# Pairing a Strand with a Plant Protease: A Minibinder, Edit by Edit

## The starting interface

The target is a basic secretory protease from Spermatophyta, the seed plants; the sequence used may be one domain of it. The binder is a 63-residue minibinder. In what follows, structures and binding effects alike are computed inferences, not laboratory observations.

Target sequence: MKNLTILITSLLALALLDPTHALEFVAANNAIGTPGGNRFDSEFGLEYTLQTMNSASEFIWRAFQQDEATRRPVSRITTTIENEDGVAYTSGDHIRVSAQYIANFNGDVRREIVGLLYHEVAHSWQYNGQGHAPSGLIEGVADYLRLTSGYAAPYWIKPGGGDRWDQGYDVTAYFLQYCEGLRQGFVADLNAKMKDGYNVGFFQDLVGKSVDQLWSDYKARYGN

Starting binder sequence: LPPDKNGEYILTVVDFRDADGDPLQLFFLFPGDMPKAERQRIIREKVLEKLRRVAEEKRRRRQ

Here is the predicted structure of the unmutated complex.
Amino acid sequence: MKNLTILITSLLALALLDPTHALEFVAANNAIGTPGGNRFDSEFGLEYTLQTMNSASEFIWRAFQQDEATRRPVSRITTTIENEDGVAYTSGDHIRVSAQYIANFNGDVRREIVGLLYHEVAHSWQYNGQGHAPSGLIEGVADYLRLTSGYAAPYWIKPGGGDRWDQGYDVTAYFLQYCEGLRQGFVADLNAKMKDGYNVGFFQDLVGKSVDQLWSDYKARYGN
Amino acid sequence: LPPDKNGEYILTVVDFRDADGDPLQLFFLFPGDMPKAERQRIIREKVLEKLRRVAEEKRRRRQ
Repeated sequence: MKNLTILITSLLALALLDPTHALEFVAANNAIGTPGGNRFDSEFGLEYTLQTMNSASEFIWRAFQQDEATRRPVSRITTTIENEDGVAYTSGDHIRVSAQYIANFNGDVRREIVGLLYHEVAHSWQYNGQGHAPSGLIEGVADYLRLTSGYAAPYWIKPGGGDRWDQGYDVTAYFLQYCEGLRQGFVADLNAKMKDGYNVGFFQDLVGKSVDQLWSDYKARYGN
Repeated sequence: LPPDKNGEYILTVVDFRDADGDPLQLFFLFPGDMPKAERQRIIREKVLEKLRRVAEEKRRRRQ
């Protein structure tokens, strides 16, 4: 009875759940035969790319304090290695990584690609204020997730550096880490507020200070 | 794992629950050129197998 009951219940649940709603990670090397495509295959590989995309997603969901009901309804994230310049970018849940960047990278390319993937996967899971959030904040949240996962790059600016809070990337990432230190859960709550729009007053709402005051305090803390 | 003709792979992550409501997860690595219907068939078979195994393990622990 128990095994039949479990099987019947599970068959009904599986029949109601379309497997195409399962989360899929796709990876392909479109740069095979180039120096960067070949380096990617020998030093990183597509299987590790898929595993890293999954690990990054799980880390990001934890950092955003989200579960399946509260995260963005993403069903597929794709990474391709392309024979093009630049570093990496994401559009429509498709991550493109530059084979030319991989070819020319001096150092631990495995760690660098993991970091790039954490940054780019974050773009699939983060909210962007329905397009109204500053691009520097969006890139800063992605790099905050890269930072707190342990994959900050050695070429990043020092904490306390930069000219504007919304400059983006490492500059904004360290500023967001400062804000998180003032109020545990700040980044998760800021991301949640950006589901339906953006208002710079969100900083005041969450930490009790304007973003300009927070930036000033951050710079002063690092002697800047 | 051998790639498809385009060197593509698909990792499918499937979340489901047993009869007690306990969460379960399975991972499937497919060549990208495996048809969707075949991937779905394999997933269904393995999900059912996992549920049977979990149920048997729980029954043994109660004995």

The starting design laid its first strand beside a target strand. The backbones of the binder's Tyr9, Leu11 and Val13 hydrogen-bonded with those of the target's Ala27, Phe25 and Leu23. Side chains filled in around this pairing: Leu11 packed on the target's Phe25 and Leu50, Val13 on Phe25, and Ile10 on Glu24 and Val26. Just before the strand, the binder's Glu8 lay against the target's Val26 and Ala28. From the binder's helix, Arg39 formed a salt bridge with the target's Glu24, while Gln40 and Arg44 rested on Pro19 and Leu14.

This was the first working design. Each trial below was compared with the working design of the moment, which changed only when a trial beat it.

## The entry loop, the helix start and the strand center

Trial 1 made the edit E8L, and the complex was predicted to bind worse. Glu8 had packed on the target's Val26 and Ala28, two nonpolar residues that might seem to welcome a leucine. The model did not place Leu8 reliably, so the contacts leave the result unexplained. Glu8 stayed.

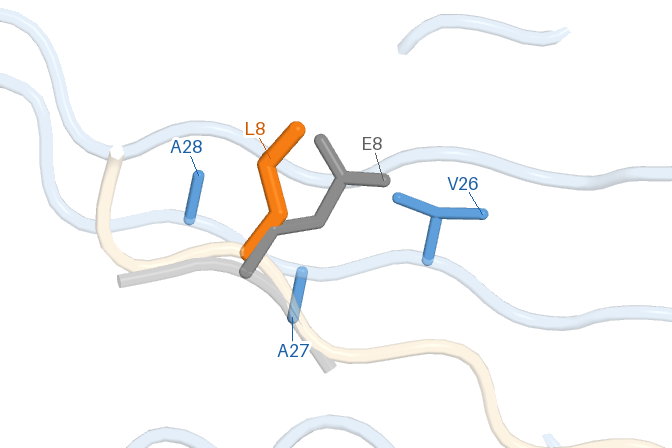
Close-up of E8L, with the old side chain in gray, the new one in orange and the target's Val26, Ala27 and Ala28 in blue. Here and below, any dashes link polar atoms that lie close in one sampled model; the description keeps to bonds found in a majority of the models.

Trial 2 made the edit K36W, near the start of the helix, and was inferior to the working design by the score. Lys36 had no lasting contact with the target, so there was no established packing for a large aromatic ring to improve. Where Trp36 would settle was uncertain, and the lysine was kept.

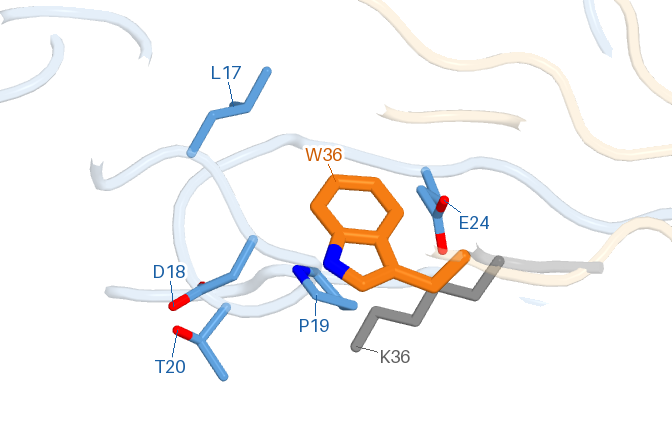
Close-up of K36W, with the target's Leu17, Asp18, Pro19, Thr20 and Glu24.

Trial 3 made the edit L11V, in the middle of the pairing strand, and was expected to reduce affinity. Leu11 had packed on the target's Phe25 and Leu50 while its backbone bonded with that of Phe25. Valine is also nonpolar but smaller, so it probably filled the space between those two residues less well, although its modelled position was not dependable. The working design kept Leu11.

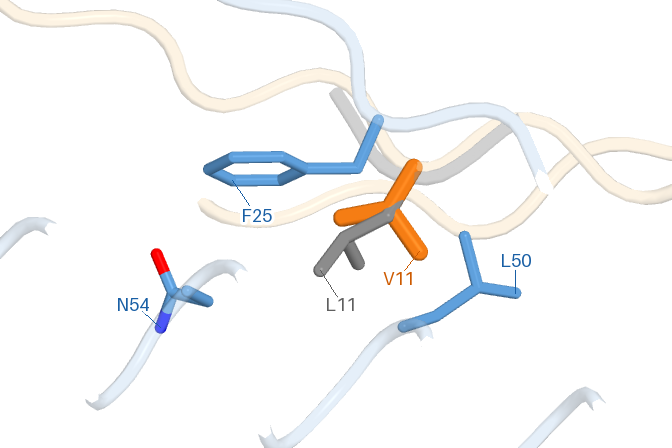
Close-up of L11V, with the target's Phe25, Leu50 and Asn54.

## The second strand, the helix and the far end of the first strand

Trial 4 made the edit L29I, on the binder's second strand, and the predicted binding was about the same. Both side chains packed on the target's Glu47. Elsewhere, Tyr9 no longer packed on Leu50, nor Gln40 on Pro19. Leucine and isoleucine are equal in size and both nonpolar, which probably explains the small effect. With no gain, Leu29 remained.

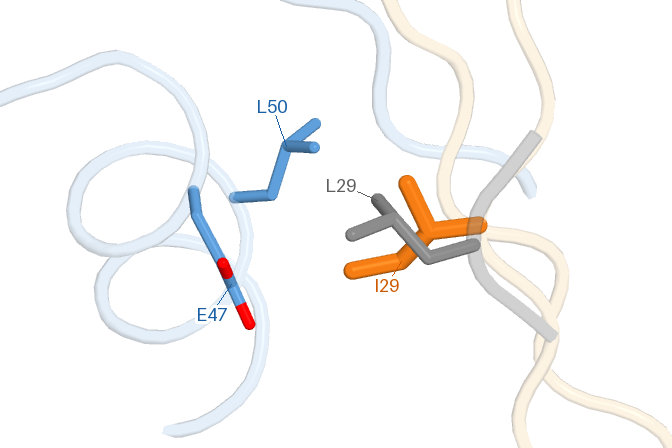
Close-up of L29I, with the target's Glu47 and Leu50.

Trial 5 made the edit R41A, on the helix, and was predicted to bind better than the working design. Neither the long, positively charged arginine nor the small alanine held a lasting contact with the target, so the contacts do not explain the gain. Ala41 was carried forward.

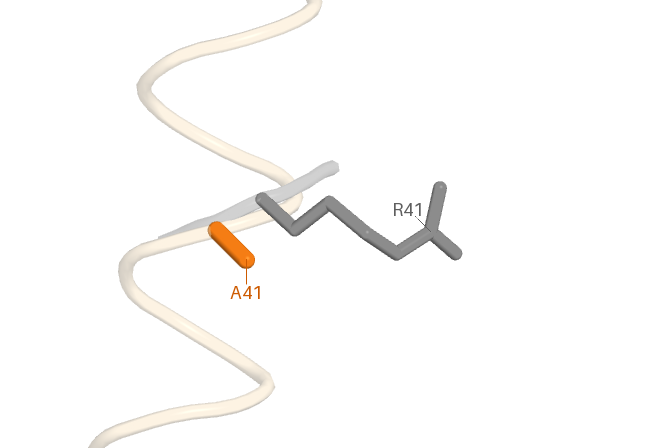
Close-up of R41A, where no target residue is close enough to be drawn.

Trial 6 made the edit D15H, at the far end of the first strand, and left the predicted stability of the complex roughly unchanged. Asp15 had only brushed the target's His21, and His15 made no lasting contact. Little was there to lose, which fits the flat result. Asp15 stayed.

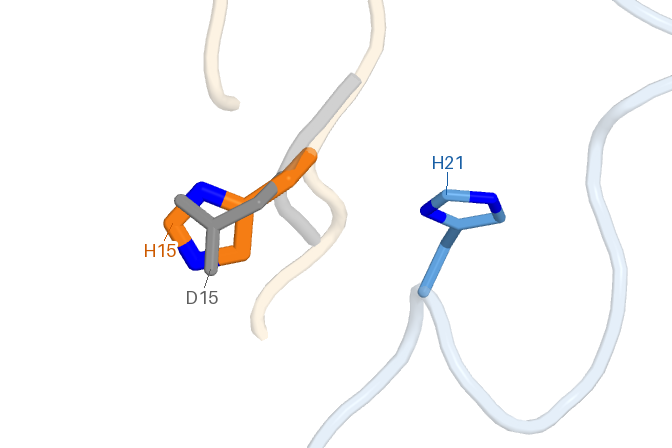
Close-up of D15H, with the target's His21.

## Val13 and the helix face

Trial 7 combined V13S on the strand with V47L on the helix, and the pair was predicted to bind far worse. Val13 had packed on the target's Phe25 and paired its backbone with that of Leu23; Val47 had made only slight contact with Leu17. Serine is smaller and more polar than valine, so lost packing on Phe25 is a plausible cause. Still, neither new side chain was placed with confidence, and this trial alone cannot divide the blame. Both valines were retained.

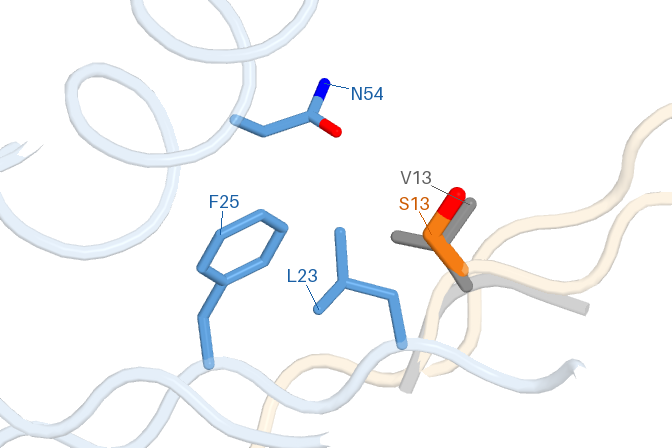
Close-up of V13S, with the target's Leu23, Phe25 and Asn54.

Trial 8 combined R44K and V47A, both on the helix, and was expected to reduce affinity. Arg44 had packed on the target's Leu14, and Val47 had touched Leu17 lightly. Lysine keeps arginine's positive charge, while alanine is smaller than valine, so some nonpolar contact may have been lost at position 47. The new positions were unclear, and the two effects cannot be separated. Arg44 and Val47 stayed.

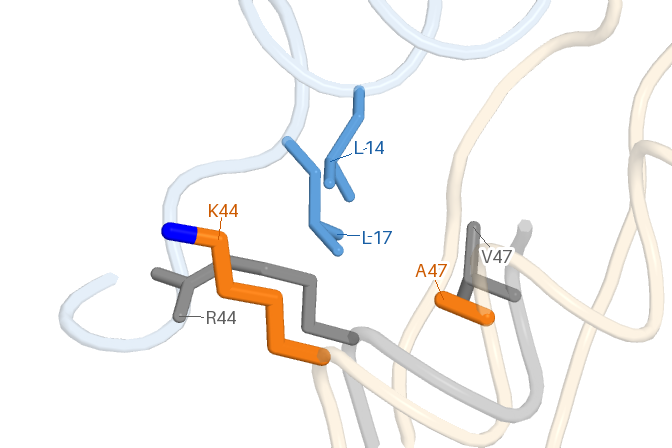
Close-up of R44K and V47A, with the target's Leu14 and Leu17.

Trial 9 made the edit V13A by itself, and the complex was predicted to be strongly destabilized. This isolated position 13: shortening the side chain that had packed on the target's Phe25 was enough for a large loss. Alanine is nonpolar, so reduced size is the likelier reason, even though Ala13 itself was not confidently modelled. Val13 was kept.

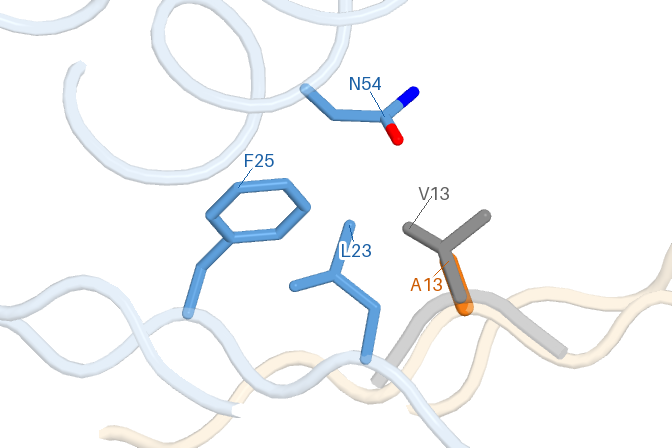
Close-up of V13A, with the target's Leu23, Phe25 and Asn54.

## The strand edges and their neighbors

Trial 10 made the edit F27K, on the second strand, and was superior to the working design by the score. Phe27 had only grazed the target's Asn54, and Lys27 did the same. A charged side chain may suit this lightly contacted, polar neighborhood better than an aromatic ring. The binder's modelled placement also shifted, however, so the gain cannot be tied to that contact. Lys27 joined Ala41 in the working design.

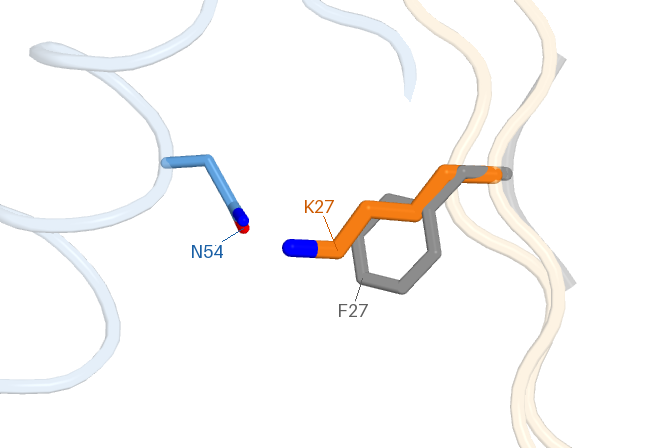
Close-up of F27K, with the target's Asn54.

Trial 11 combined E8K in the loop with V13K in the strand, and was predicted to bind far worse. On paper, the contacts looked rich. Lys8 still packed on the target's Val26 and Ala28. Lys13 kept the backbone bond with Leu23, packed on Leu23 and Trp61, hydrogen-bonded to Asn54 and formed a salt bridge with Glu58. What disappeared was Val13's packing on Phe25. The new polar contacts probably did not repay that loss, though E8K may have contributed. Neither lysine was adopted.

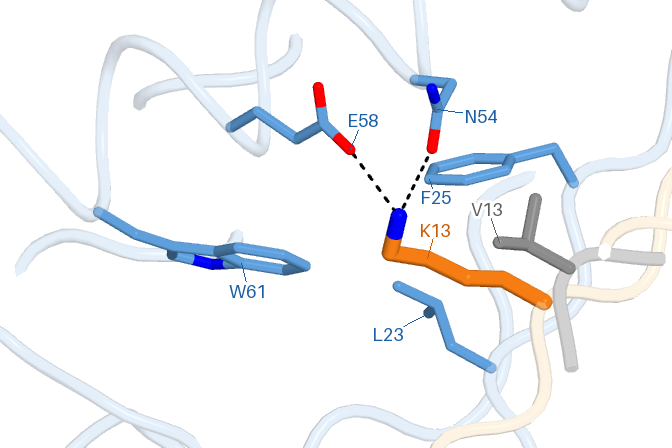
Close-up of V13K, with the target's Leu23, Phe25, Asn54, Glu58 and Trp61.

Trial 12 combined L11E in the strand with Q40F on the helix, and was expected to reduce affinity greatly. Leu11 had packed on the target's Phe25 and Leu50, and Gln40 on Pro19. A negative charge is a poor match for the nonpolar surroundings of Leu11, which may account for much of the loss. Neither replacement was positioned reliably, and Q40F was not tested alone. Leu11 and Gln40 remained.

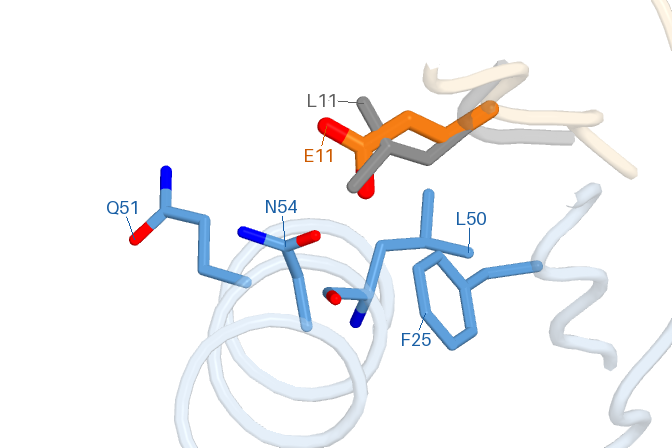
Close-up of L11E, with the target's Phe25, Leu50, Gln51 and Asn54.

## Back to the entry loop

Trial 13 made the edit E8I, and was predicted to bind worse. Glu8 had packed on both Val26 and Ala28 of the target; Ile8 packed only on Ala28. The reduced contact with Val26 may have contributed. The working design therefore kept Glu8.

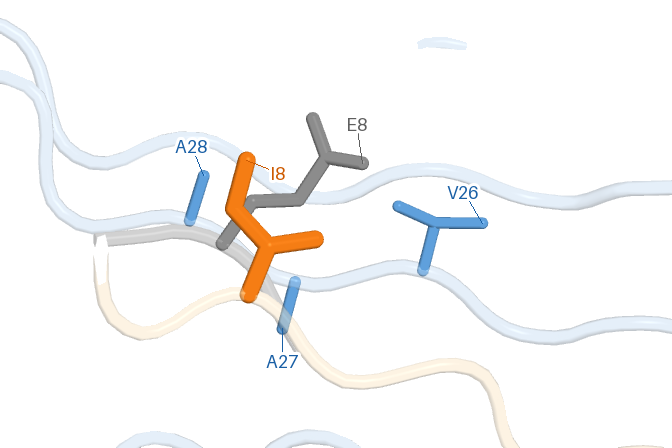
Close-up of E8I, with the target's Val26, Ala27 and Ala28.

Trial 14 combined D4S with E8I, and the pair was predicted to stabilize the complex greatly. Neither Asp4 nor Ser4 held a lasting contact with the target, and Ile8 only skimmed Val26, Ala27 and Ala28. The visible gain was elsewhere: the binder's Leu1 now packed on the target's Glu47. That contact may have helped, but it hardly explains so large an effect. E8I had been worse alone and D4S was never tried alone, so the credit belongs to the pair. Ser4 and Ile8 both entered the working design.

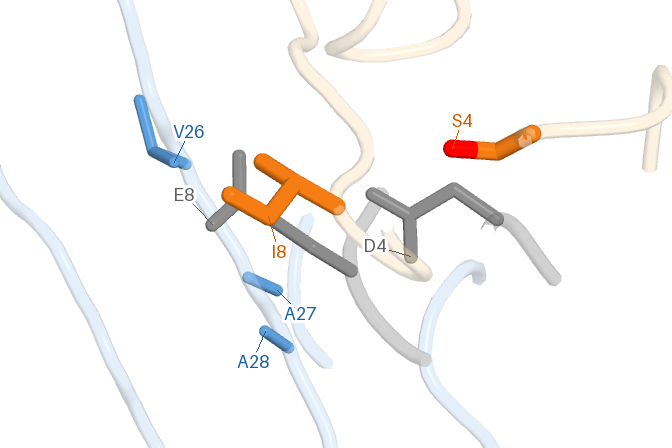
Close-up of D4S and E8I, with the target's Val26, Ala27 and Ala28.

Trial 15 made the edit G7L, and was far inferior to the working design by the score. Gly7 had lightly touched the target's Ala27, Ala28, Asn29 and Leu46. Leu7 gained a backbone hydrogen bond with Asn29 and packed on Ile32, but Leu1 lost its packing on Glu47. The larger side chain probably disturbed a close fit in the loop. Gly7 was kept.

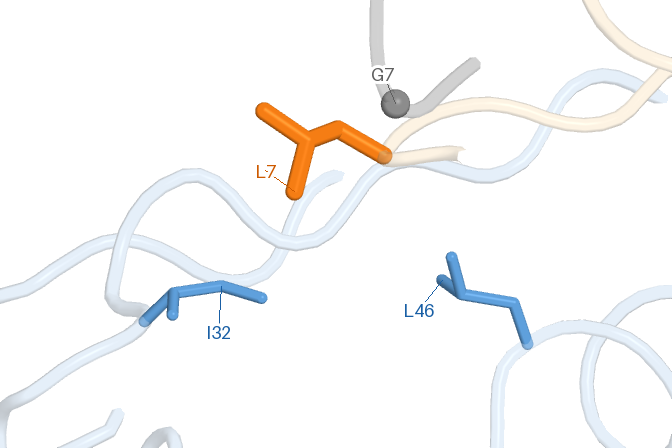
Close-up of G7L, with the target's Ile32 and Leu46.

## The final interface

The overall best was the design from trial 14, carrying R41A, F27K, D4S and E8I. It was predicted to bind far better than the starting design.

Final binder sequence: LPPSKNGIYILTVVDFRDADGDPLQLKFLFPGDMPKAERQAIIREKVLEKLRRVAEEKRRRRQ

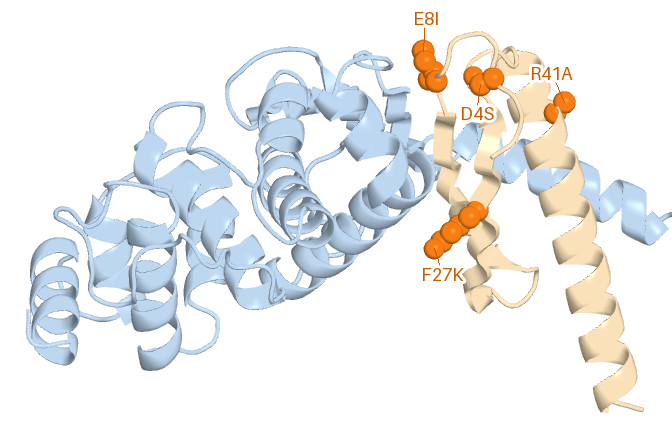
The whole final complex, with the target in pale blue, the binder in pale orange and the side chains that differ from the start as orange spheres.

## What this target wants from a binder

The predictions favor a binder strand paired with the target's Leu23 to Ala27. In the final model, the backbones of Tyr9, Leu11 and Val13 still made that pairing, and Asp15 added a backbone bond with His21.

Within the strand, positions 11 and 13 call for nonpolar side chains of the right size. Leucine was favored at 11, where valine was worse and glutamate, tested with Q40F, far worse. Valine was favored at 13: alanine alone was far worse, as were serine and lysine in paired edits. Even a new salt bridge did not rescue the lysine pair, so packing on Phe25 deserves protection.

Around that core, the final model kept the salt bridge from Arg39 to Glu24, a sensible match of opposite charges, though position 39 was never varied. It also placed the binder's Leu48 and Leu51 against the target's Leu11 and Leu7, suggesting a nonpolar helix face there.

The loop needs more caution. Glycine was favored over leucine at position 7. At position 8, isoleucine was favored only together with Ser4; leucine or isoleucine alone was worse. Away from the main contacts, alanine at 41 and lysine at 27 were favored, while tryptophan at 36 was not. The predictions thus advise against trimming the strand's nonpolar core, placing charge in it, crowding Gly7, or judging an edit by its count of new contacts alone.